Engineer: The target is a CARD domain-containing protein from the catfish suborder Siluroidei, possibly just one domain of it. The binder is a nanobody, a single antibody domain that binds through three loops, CDR1 to CDR3. Residues are numbered sequentially along each chain.

Target sequence: MAQELLKARLGLIEGVSDGLLKDLTDCLRNTNPPVINAREANEILQAHAVTQDRTGKLVDMVRNKGDQASFIMIAILEKRDNLLARELGLLTDSLEEARLSRLDLKSTQVECETNKEVDFGL

Starting nanobody: EVQLQASGGGFVQPGGSLRLSCAASGSTDNVYVIGWFRQAPGKEREFVSAISLGSSGLSYYADSVKGRFTISRDNSKNTVYLQMNSLRAEDTATYYCAPGGYGGKPPDSDYWGQGTQVTVSS

Modelled complex:
């Protein structure tokens, strides 16, 4: 699960809004046991940094806590933004559904991903 | 607030099977994962398995039970099941279900309730 968060890191940085970041951080603090403590949550929420940088820090913080912590974050993301979780391939038990949807969305999402990769190549 | 009750324990011979149930009541809006833990006499409580409450039902297993235990859920009954096959003497423990269900660190003892006893003896 930590490997899956690492693979999705760039997509999470690009796709997580400020509202979703706050929601994810609050959820992770309030799991039982908590994935992150109150100090760690405040480091994310009160940082003077753009959402992308704070999202990257949250992803790295959770990933470094191990596979079980990463599993919890993926489960929260699935409940809070199922579409983003599907787009990033973080729904492993739904891979066949994502593959079927990806055939119809594939040309649209492949074009978006190809445009992003071309932009990086610029 | 969610309340979880574990049941379905019993006595079984080695190689036998049992199915545990974790019935949820109350609100699951802030519950993302339900997990199974176990505690043998004189040992610390250990993680067994967890399932996501999202649409995918993503599952996670401790290495010691992988391939023998199966976690599942019935959304219509707000119930999570642990099917335990090929039981061994070392599986003897009190089994608990809890929200969050992750990591090497179990929830606080005041949270756990009574659990359900599983005894595997020849």
């Amino acid at each position: 699960m930590a490997q899956e968060l690492l693979k999705a890191r760039l997509g999470l940085i690009e796709g997580v809004s400020d509202g979703l970041l706050k929601d994810l951080t609050d959820c992770l603090r309030n799991t039982n046991p908590p994935v992150i403590n109150a100090r760690e949550a405040n480091e994310i929420l009160q940082a003077h940094a753009v959402t992308q940088d704070r999202t990257g820090k949250l992803v790295d913080m959770v990933r470094n806590k191990g596979d079980q912590a990463s599993f919890i974050m993926i489960a929260i993301l699935e409940k809070r933004d199922n579409l983003l979780a599907r787009e990033l391939g973080l729904l492993t038990d739904s891979l066949e559904e994502a593959r079927l949807s990806r055939l119809d969305l594939k040309s649209t999402q492949v074009e978006c991903e190809t445009n992003k990769e071309v932009d990086f190549g610029l | 607030e969610v309340q979880l009750q574990a049941s379905g324990g019993g006595f079984v011979q080695p190689g036998g099977s049992l199915r545990l149930s974790c019935a949820a009541s109350g609100s699951t809006d802030n519950v993302y994962v339900i997990g199974w833990f176990r505690q043998a006499p004189g040992k610390e409580r250990e993680f067994v398995s967890a399932i996501s409450l999202g649409s995918s039902g993503l599952s996670y297993y401790a290495d010691s039970v992988k391939g023998r235990f199966t976690i599942s859920r019935d959304n219509s009954k707000n119930t999570v099941y642990l099917q335990m096959n090929s039981l061994r003497a070392e599986d003897t423990a009190t089994y608990y279900c809890a929200p969050g269900g992750y990591g090497g660190k179990p929830p606080d003892s005041d949270y756990w309730g009574q659990g359900t006893q599983v005894t595997v003896s020849s």

Where does the nanobody sit?

Analyst: On a mostly helical face of the target. Its middle is oily, with Phe71, Ile72, Ala75 and Ile76. Charged Glu78, Lys79 and Arg80 lie along one side, and a loop with Asn32 and Pro33 along another. Both the structures and the binding changes discussed here are computed, so experiments could disagree with them.

In the starting model, CDR1 covers Ile76, Lys79 and Arg80, CDR2 hydrogen-bonds to Glu78 and packs on Phe71, and Tyr102 in CDR3 reaches Pro33, Pro34 and Ile72.

Engineer: The first candidate changes two neighbors in CDR1, Val31Trp and Tyr32Phe. What happens?

Analyst: It is expected to be a weaker binder than the starting design, which stays the current lead. Before the change, Val31 makes a backbone hydrogen bond to target Lys79, while Tyr32 packs on Cys27, Ile76, Lys79 and Arg80 and hydrogen-bonds to Arg80. The model finds no reliable placement for the double mutant, so its contacts can't explain the drop or say which mutation matters.

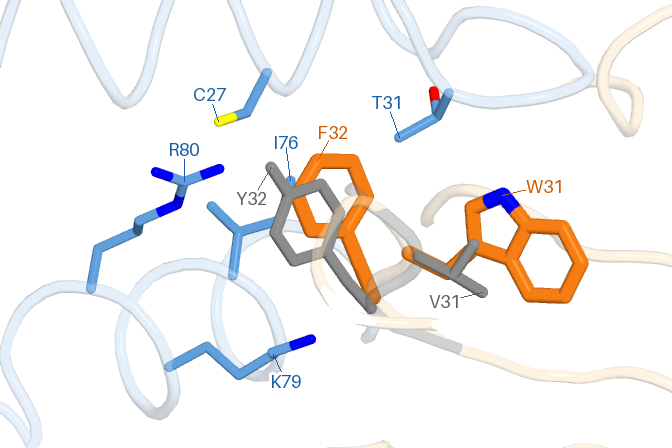
Val31Trp and Tyr32Phe laid onto the earlier design's pose, with the old side chains in gray, the new ones in orange and target residues including Ile76, Lys79 and Arg80 in blue. The close-ups each come from a single predicted structure, whose polar contacts are dashed; only those that persist from model to model count as bonds in the text.

Engineer: Next, Tyr32Phe again, this time with Tyr102Val in CDR3. Does that pair behave differently?

Analyst: Yes, this candidate is expected to be a much stronger binder, and it becomes the current lead. Phe32 gives up the hydrogen bond to Arg80 but keeps its packing and adds Ala75. Val102 keeps only Gln68 and Ile72 of Tyr102's wider contacts, and Ser55 loses its side-chain hydrogen bond to Glu78. The binder also shifts on the target. Phe32 may suit the oily patch because it has no polar hydroxyl to accommodate, but the two mutations are not separated.

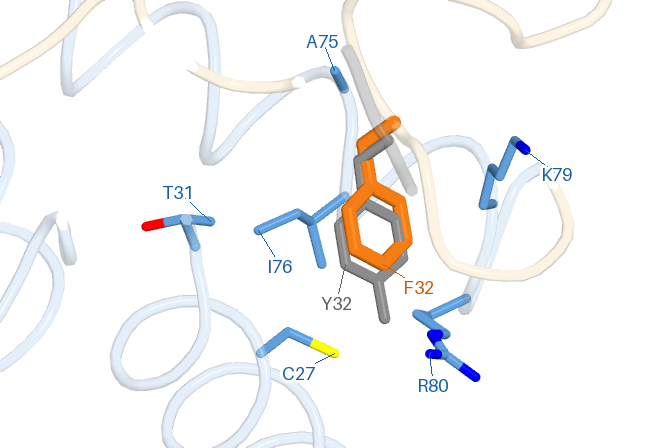
Tyr32Phe, with target residues including Cys27, Ala75, Ile76, Lys79 and Arg80.

Engineer: With Phe32 and Val102 in place, the next candidate brings back Val31Trp and adds Gly104Asn in CDR3. How does it compare?

Analyst: A much weaker binder is expected, so the current lead stands. Val31 still has its backbone bond to Lys79 in the lead, and Gly104 only grazes Pro33. The model can't place the new pair with confidence, which leaves the cause open.

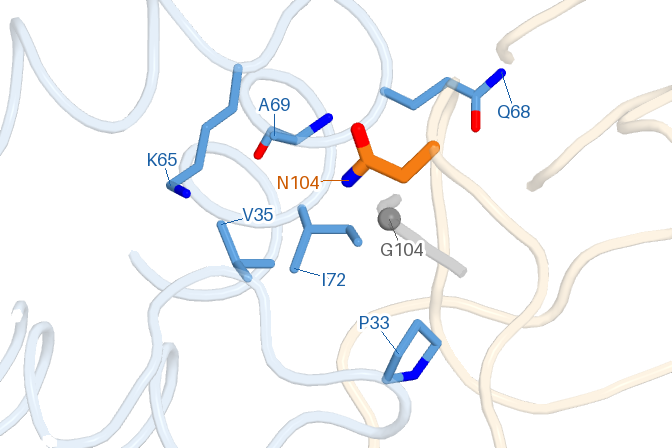
Gly104Asn laid onto the earlier design's pose, with target residues including Pro33, Gln68 and Ile72.

Engineer: Val31Trp comes up once more, now with Ala50Pro at the start of CDR2. Is the result any different?

Analyst: It is: this candidate is expected to be a stronger binder and takes over as the current lead. Trp31 keeps the backbone hydrogen bond to Lys79, and Asp29 gains one to the same residue as the binder shifts. Pro50 packs on Phe71, as Ala50 did. The extra bond from Asp29 may help, though the credit can't be divided between the two mutations.

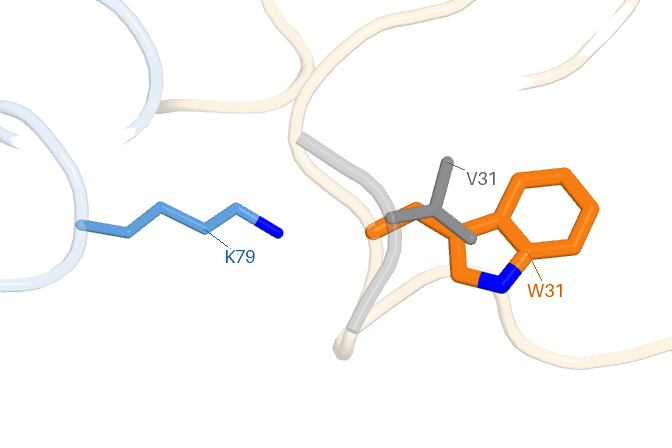
Val31Trp near target Lys79.

Engineer: Now two conservative swaps in CDR2, Ile51Val and Leu58Ile. Do such small changes register?

Analyst: Strongly: the prediction is a much weaker binder, and the current lead is kept. Leu58 packs on target Met1 and Phe71, while Ile51 only brushes Phe71. All four side chains are oily, so polarity is no explanation, and the mutant's pose is too uncertain to offer another.

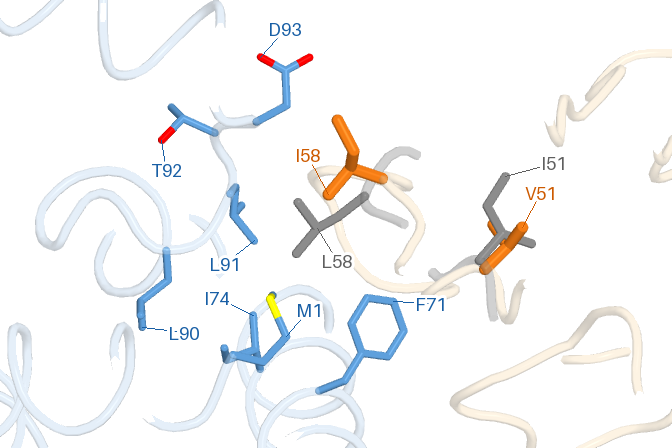
Leu58Ile and Ile51Val laid onto the earlier design's pose, with target residues including Met1, Phe71 and Leu91.

Engineer: Pro107Asn, in CDR3, is tried alone. What does it do?

Analyst: It is expected to make the binder stronger, and it joins the current lead. Pro107 packed on Asn32 and Pro33 in the starting model, but in the lead it has no lasting contact with the target, and neither does Asn107. Elsewhere, Ser52 now packs on Phe71 and Val102 on Gln68 after a shift in the pose. The benefit therefore looks indirect, and the contacts don't show how it arises.

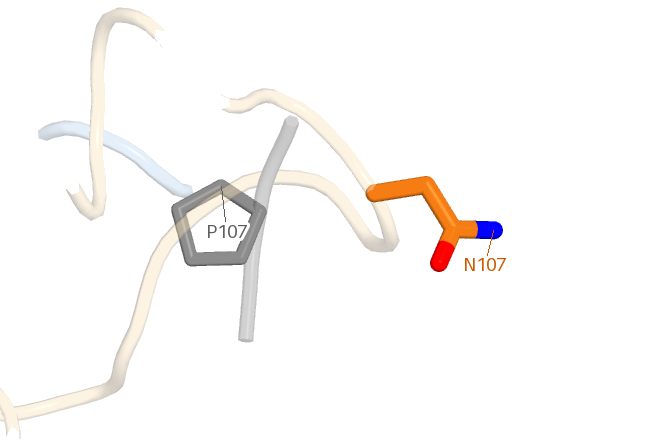
Pro107Asn, with the old binder laid onto the new pose and no target residue close enough to be drawn.

Engineer: The next candidate puts two tyrosines into CDR2, Ser56Tyr and Leu58Tyr. Can the site take them?

Analyst: Apparently not, since it is expected to be a much weaker binder and the current lead is unchanged. Ser56 hydrogen-bonds to Glu78 through both backbone and side chain and also packs on Leu91; Leu58 packs on Phe71. Two bulky aromatic rings may be too large for these places, but the model has no trustworthy pose to confirm that.

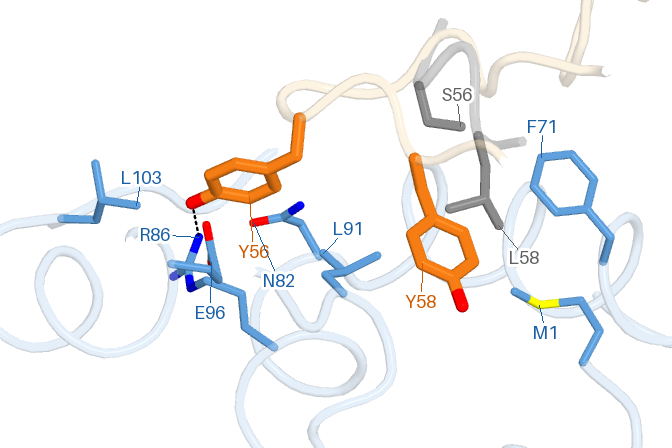
Leu58Tyr and Ser56Tyr, with target residues including Phe71, Asn82 and Leu91.

Engineer: Ser55Pro in CDR2 and Tyr111Arg in CDR3 come together next. What is the result?

Analyst: This candidate is predicted to bind less well than the current lead, which remains. Ser55's backbone hydrogen bond to Glu78 gives way to packing by Pro55 on that residue. Tyr111 packs on Asn32 and hydrogen-bonds to its backbone, whereas Arg111 only skims it. Losing both hydrogen bonds may account for the drop, with the share of each mutation unknown.

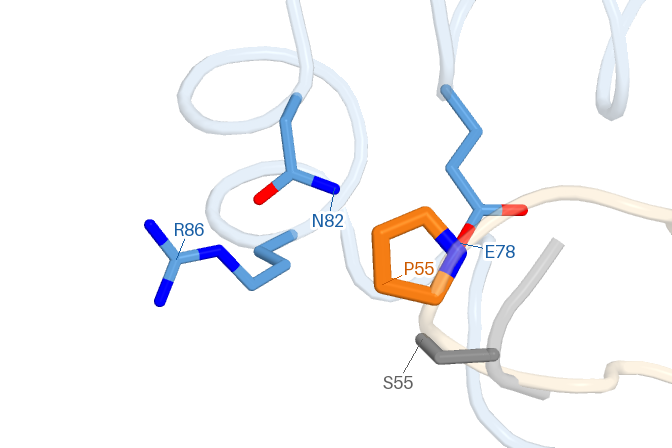
Ser55Pro, with target residues Glu78, Asn82 and Arg86.

Engineer: Then Gly54Leu in CDR2 with Pro99Val in CDR3. Both positions sit at the edge of the contact, don't they?

Analyst: They do, yet the pair is expected to be a much weaker binder, and the current lead holds. Gly54 lightly touches Glu78 and Lys79, and Pro99 lightly touches Asn32. With no dependable pose for the mutant, neither change can be singled out.

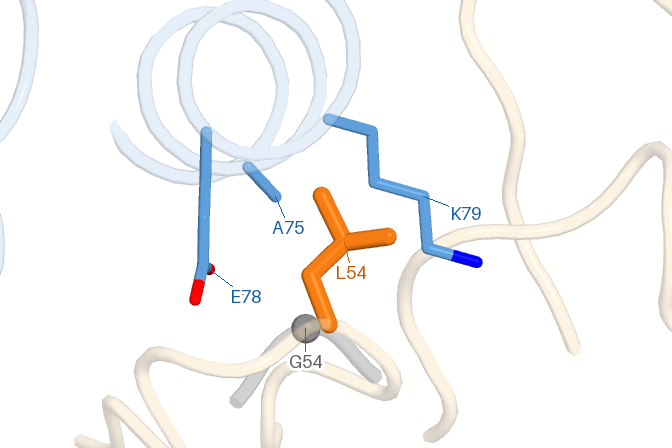
Gly54Leu laid onto the earlier design's pose, with target residues Ala75, Glu78 and Lys79.

Engineer: Tyr111 is changed alone this time, to methionine: Tyr111Met. How does it fare?

Analyst: Its predicted binding is about the same as the current lead's, so the lead keeps its tyrosine. Met111 loses the hydrogen bond to Asn32's backbone but packs on both Asn32 and Pro33. Val102 loses its packing on Gln68. Methionine's oily side chain may offset the lost bond by packing on the loop.

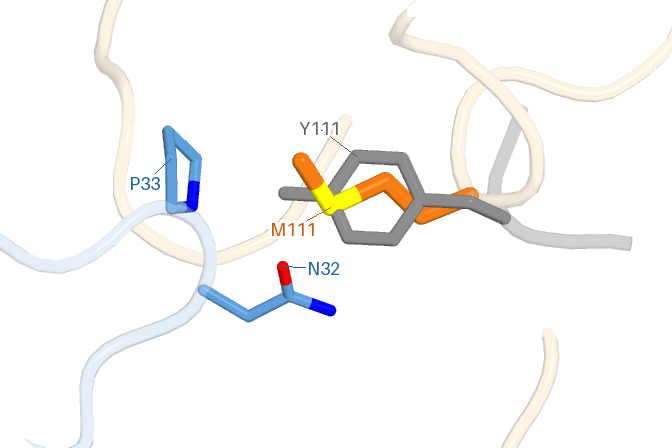
Tyr111Met, with target residues Asn32 and Pro33.

Engineer: And Tyr111Arg by itself, without the change at Ser55?

Analyst: Alone, it is expected to give a much weaker binder, and the current lead stays. Arg111 has no stable contact with the target, so both the packing and the hydrogen bond to Asn32 are gone, and Ser52 no longer packs on Phe71. Set beside methionine, this suggests that the position needs a side chain that rests on the loop, which charged arginine fails to do.

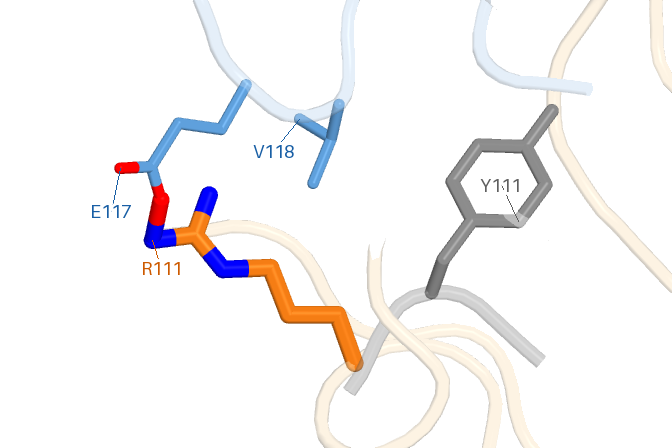
Tyr111Arg, with the old binder laid onto the new pose and target residues Glu117 and Val118.

Engineer: Back in CDR2, Gly54Ser is paired with Ser59Phe. Is serine small enough for position 54?

Analyst: The pair doesn't support that: it is predicted to bind far more weakly, and the current lead is retained. Gly54 only grazes Glu78 and Lys79, and Ser59 only grazes Phe71. The mutant's pose is unreliable, so either the serine or the much larger phenylalanine could be responsible.

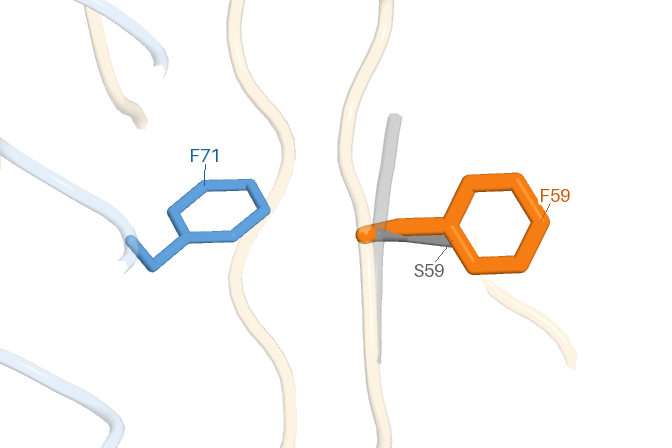
Ser59Phe laid onto the earlier design's pose, with target residue Phe71.

Engineer: Two CDR3 glycines are replaced next, Gly101Pro and Gly103Tyr. Do the larger side chains find partners?

Analyst: They find partners, but the candidate is still expected to be a weaker binder, and the current lead stays. Pro101 packs on Gln68 and Ile72, and Tyr103 on Pro34 and Val35, where the glycines made only slight contact. Meanwhile the binder shifts, Phe32 loses Cys27 and Val102 loses Gln68. The added bulk may disturb packing that was already in place.

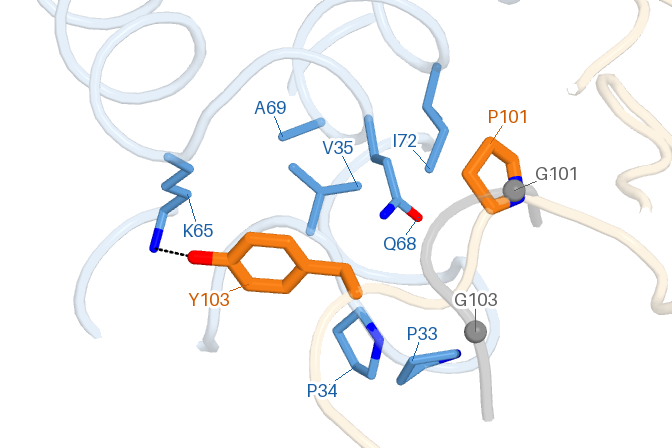
Gly103Tyr and Gly101Pro, with the old binder laid onto the new pose and target residues including Pro33, Pro34, Gln68 and Ile72.

Engineer: Gly54Pro is a single mutation, so it tests position 54 directly. What does it show?

Analyst: A much weaker binder is expected, and the current lead is unchanged. Pro54 packs on Glu78 and Lys79, more contact than Gly54 made, while Val102 loses Gln68. That loss also came with Tyr111Met, which was predicted to be neutral, so it is unlikely to be the whole story. The contacts leave the size of this drop unexplained.

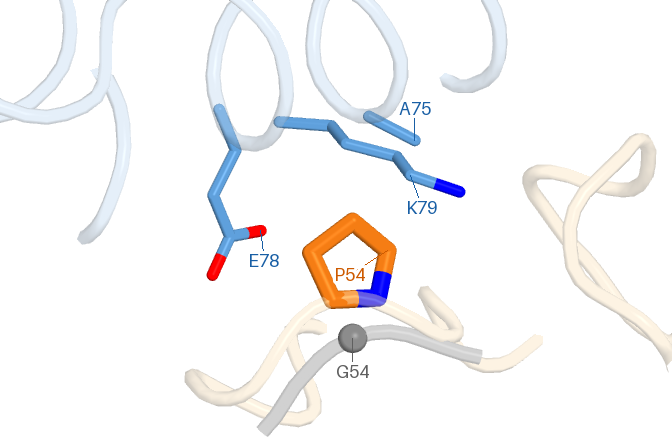
Gly54Pro, with target residues Ala75, Glu78 and Lys79.

Engineer: The next candidate reverses two earlier changes, Phe32Tyr and Pro50Ala. Does the lead still depend on them?

Analyst: It seems to, because the reversal is expected to bind much more weakly, and the current lead keeps Phe32 and Pro50. Tyr32 regains the hydrogen bond to Arg80 but loses Cys27, and Ala50 barely meets Phe71. Ser52 also loses Phe71, and Tyr60 loses a hydrogen bond to Gln68's backbone, while Val33 gains packing on Phe120. The smaller alanine probably covers Phe71 less well, though the pair can't be separated.

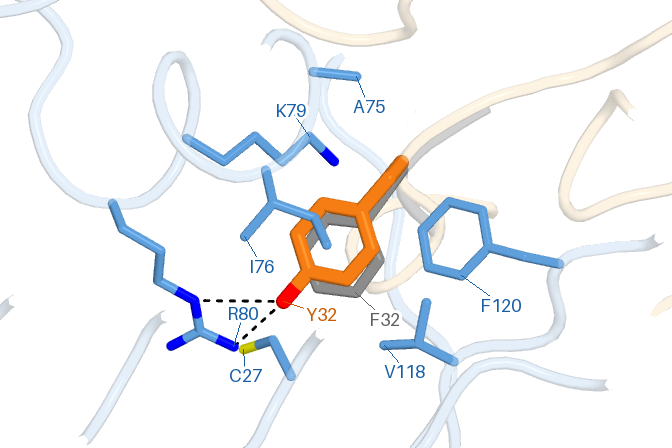
Phe32Tyr, with the old binder laid onto the new pose and target residues including Cys27, Ala75, Ile76, Lys79 and Arg80.

Engineer: Ser56Asn in CDR2 is combined with Gly100Ser in CDR3. What changes near Glu78?

Analyst: Several contacts change, and the candidate is expected to be a stronger binder, so it becomes the current lead. Asn56 keeps the backbone hydrogen bond to Glu78 and the packing on Leu91. It trades serine's side-chain bond to Glu78 for packing there and a new hydrogen bond to Asn82. Gly57 adds a backbone bond to Glu78, Leu58 packs on Glu78 and Ser52 on Ala75. Ser100 makes only faint contacts. Asparagine's longer polar side chain may explain the reach to Asn82, but Gly100Ser can't be ruled out as a contributor.

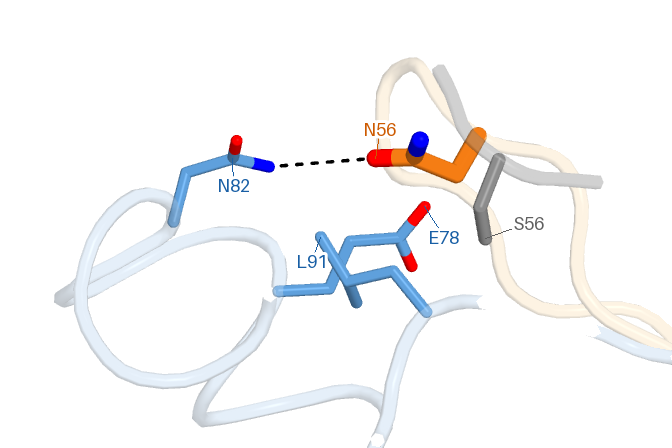
Ser56Asn, with target residues Glu78, Asn82 and Leu91.

Engineer: Gly54Lys and Ser55Asn are tried next to it. Does a positive charge help beside Glu78?

Analyst: No gain is predicted; this is expected to be a far weaker binder, and the current lead remains. Gly54 lies lightly against Glu78 and Lys79, and Ser55 holds Glu78 through its backbone. Lys54 might be repelled by the target's own Lys79, but the mutant's pose is too doubtful to test that, and Ser55Asn may share the blame.

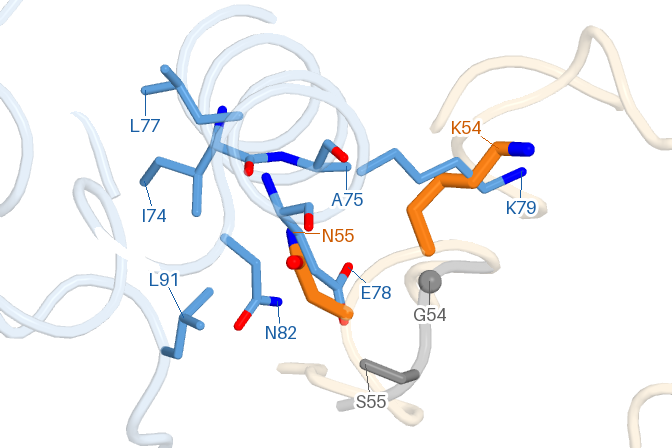
Ser55Asn and Gly54Lys laid onto the earlier design's pose, with target residues including Glu78, Lys79 and Asn82.

Engineer: Pro99His changes position 99 alone. What does the model say?

Analyst: It points to a weaker binder, so the current lead stands. His99 touches Asn32 and Phe120 only faintly, much as Pro99 touched Asn32. The binder shifts, and although Ser100 gains Ile72, Val102 loses it; the backbone hydrogen bonds from Ser55 to Glu78 and Gly103 to Gln68 also go. Those losses probably outweigh the gain.

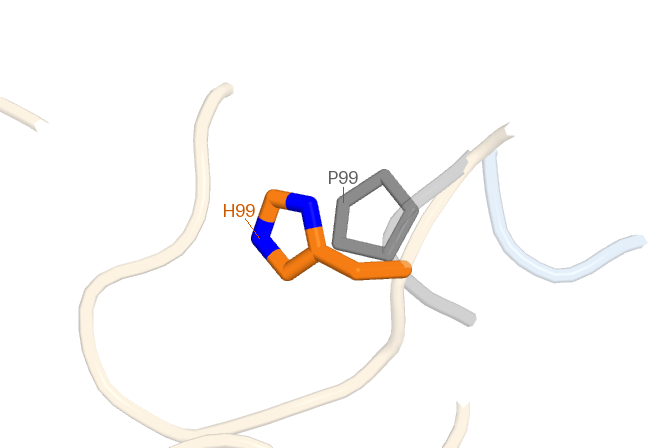
Pro99His, with the old binder laid onto the new pose and no target residue close enough to be drawn.

Engineer: Which design finishes best, then?

Analyst: The one that introduced Asn56 and Ser100. It also carries Trp31, Phe32, Pro50, Val102 and Asn107, and it is expected to be a much stronger binder than the starting design.

Final sequence: EVQLQASGGGFVQPGGSLRLSCAASGSTDNWFVIGWFRQAPGKEREFVSPISLGSNGLSYYADSVKGRFTISRDNSKNTVYLQMNSLRAEDTATYYCAPSGVGGKPNDSDYWGQGTQVTVSS

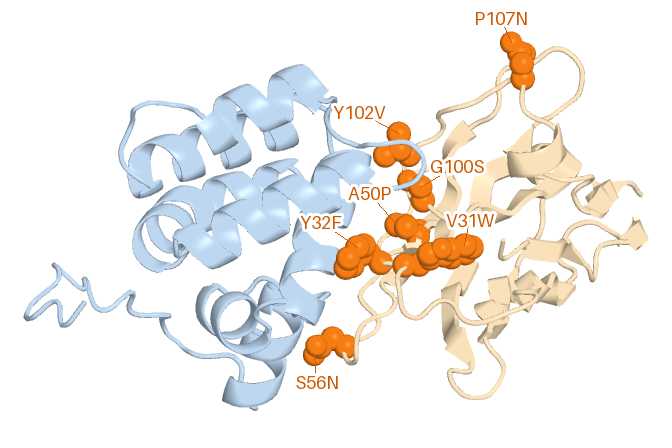
The whole final complex, with the target in pale blue, the binder in pale orange and the side chains that differ from the start as orange spheres.

Engineer: What does this target want from a binder?

Analyst: The predictions favor an oily center framed by hydrogen bonds. In CDR1, Phe32 covers Cys27, Ala75, Ile76 and Lys79, while Asp29 and Trp31 hold Lys79 through their backbones. Phenylalanine looks better than tyrosine at 32, though it was always tested with a partner. Trp31 was favored only alongside Pro50.

In CDR2, Pro50 and Leu58 supply oily contact with Phe71. Isoleucine and tyrosine at 58 each appeared in a much weaker pair, so leucine is the safer choice. Around Glu78, small or polar residues suit best: Ser52, Ser55, Asn56 and Gly57 all hydrogen-bond to it, and Asn56 also reaches Asn82. Tyrosine at 56 is best avoided.

In CDR3, Val102 packs on Pro33, Gln68 and Ile72, and Gly103 bonds to Gln68 through its backbone. Lys105 and Tyr111 hold the Asn32 and Pro33 loop. At 111, tyrosine or methionine is favored and arginine is not.

Finally, light contact doesn't mean freedom to change. Every replacement of Gly54 came with a much weaker prediction, and proline did so on its own. Pro99 is also best kept, since histidine alone was unfavorable. New contacts are worth having only if the ones already in place survive.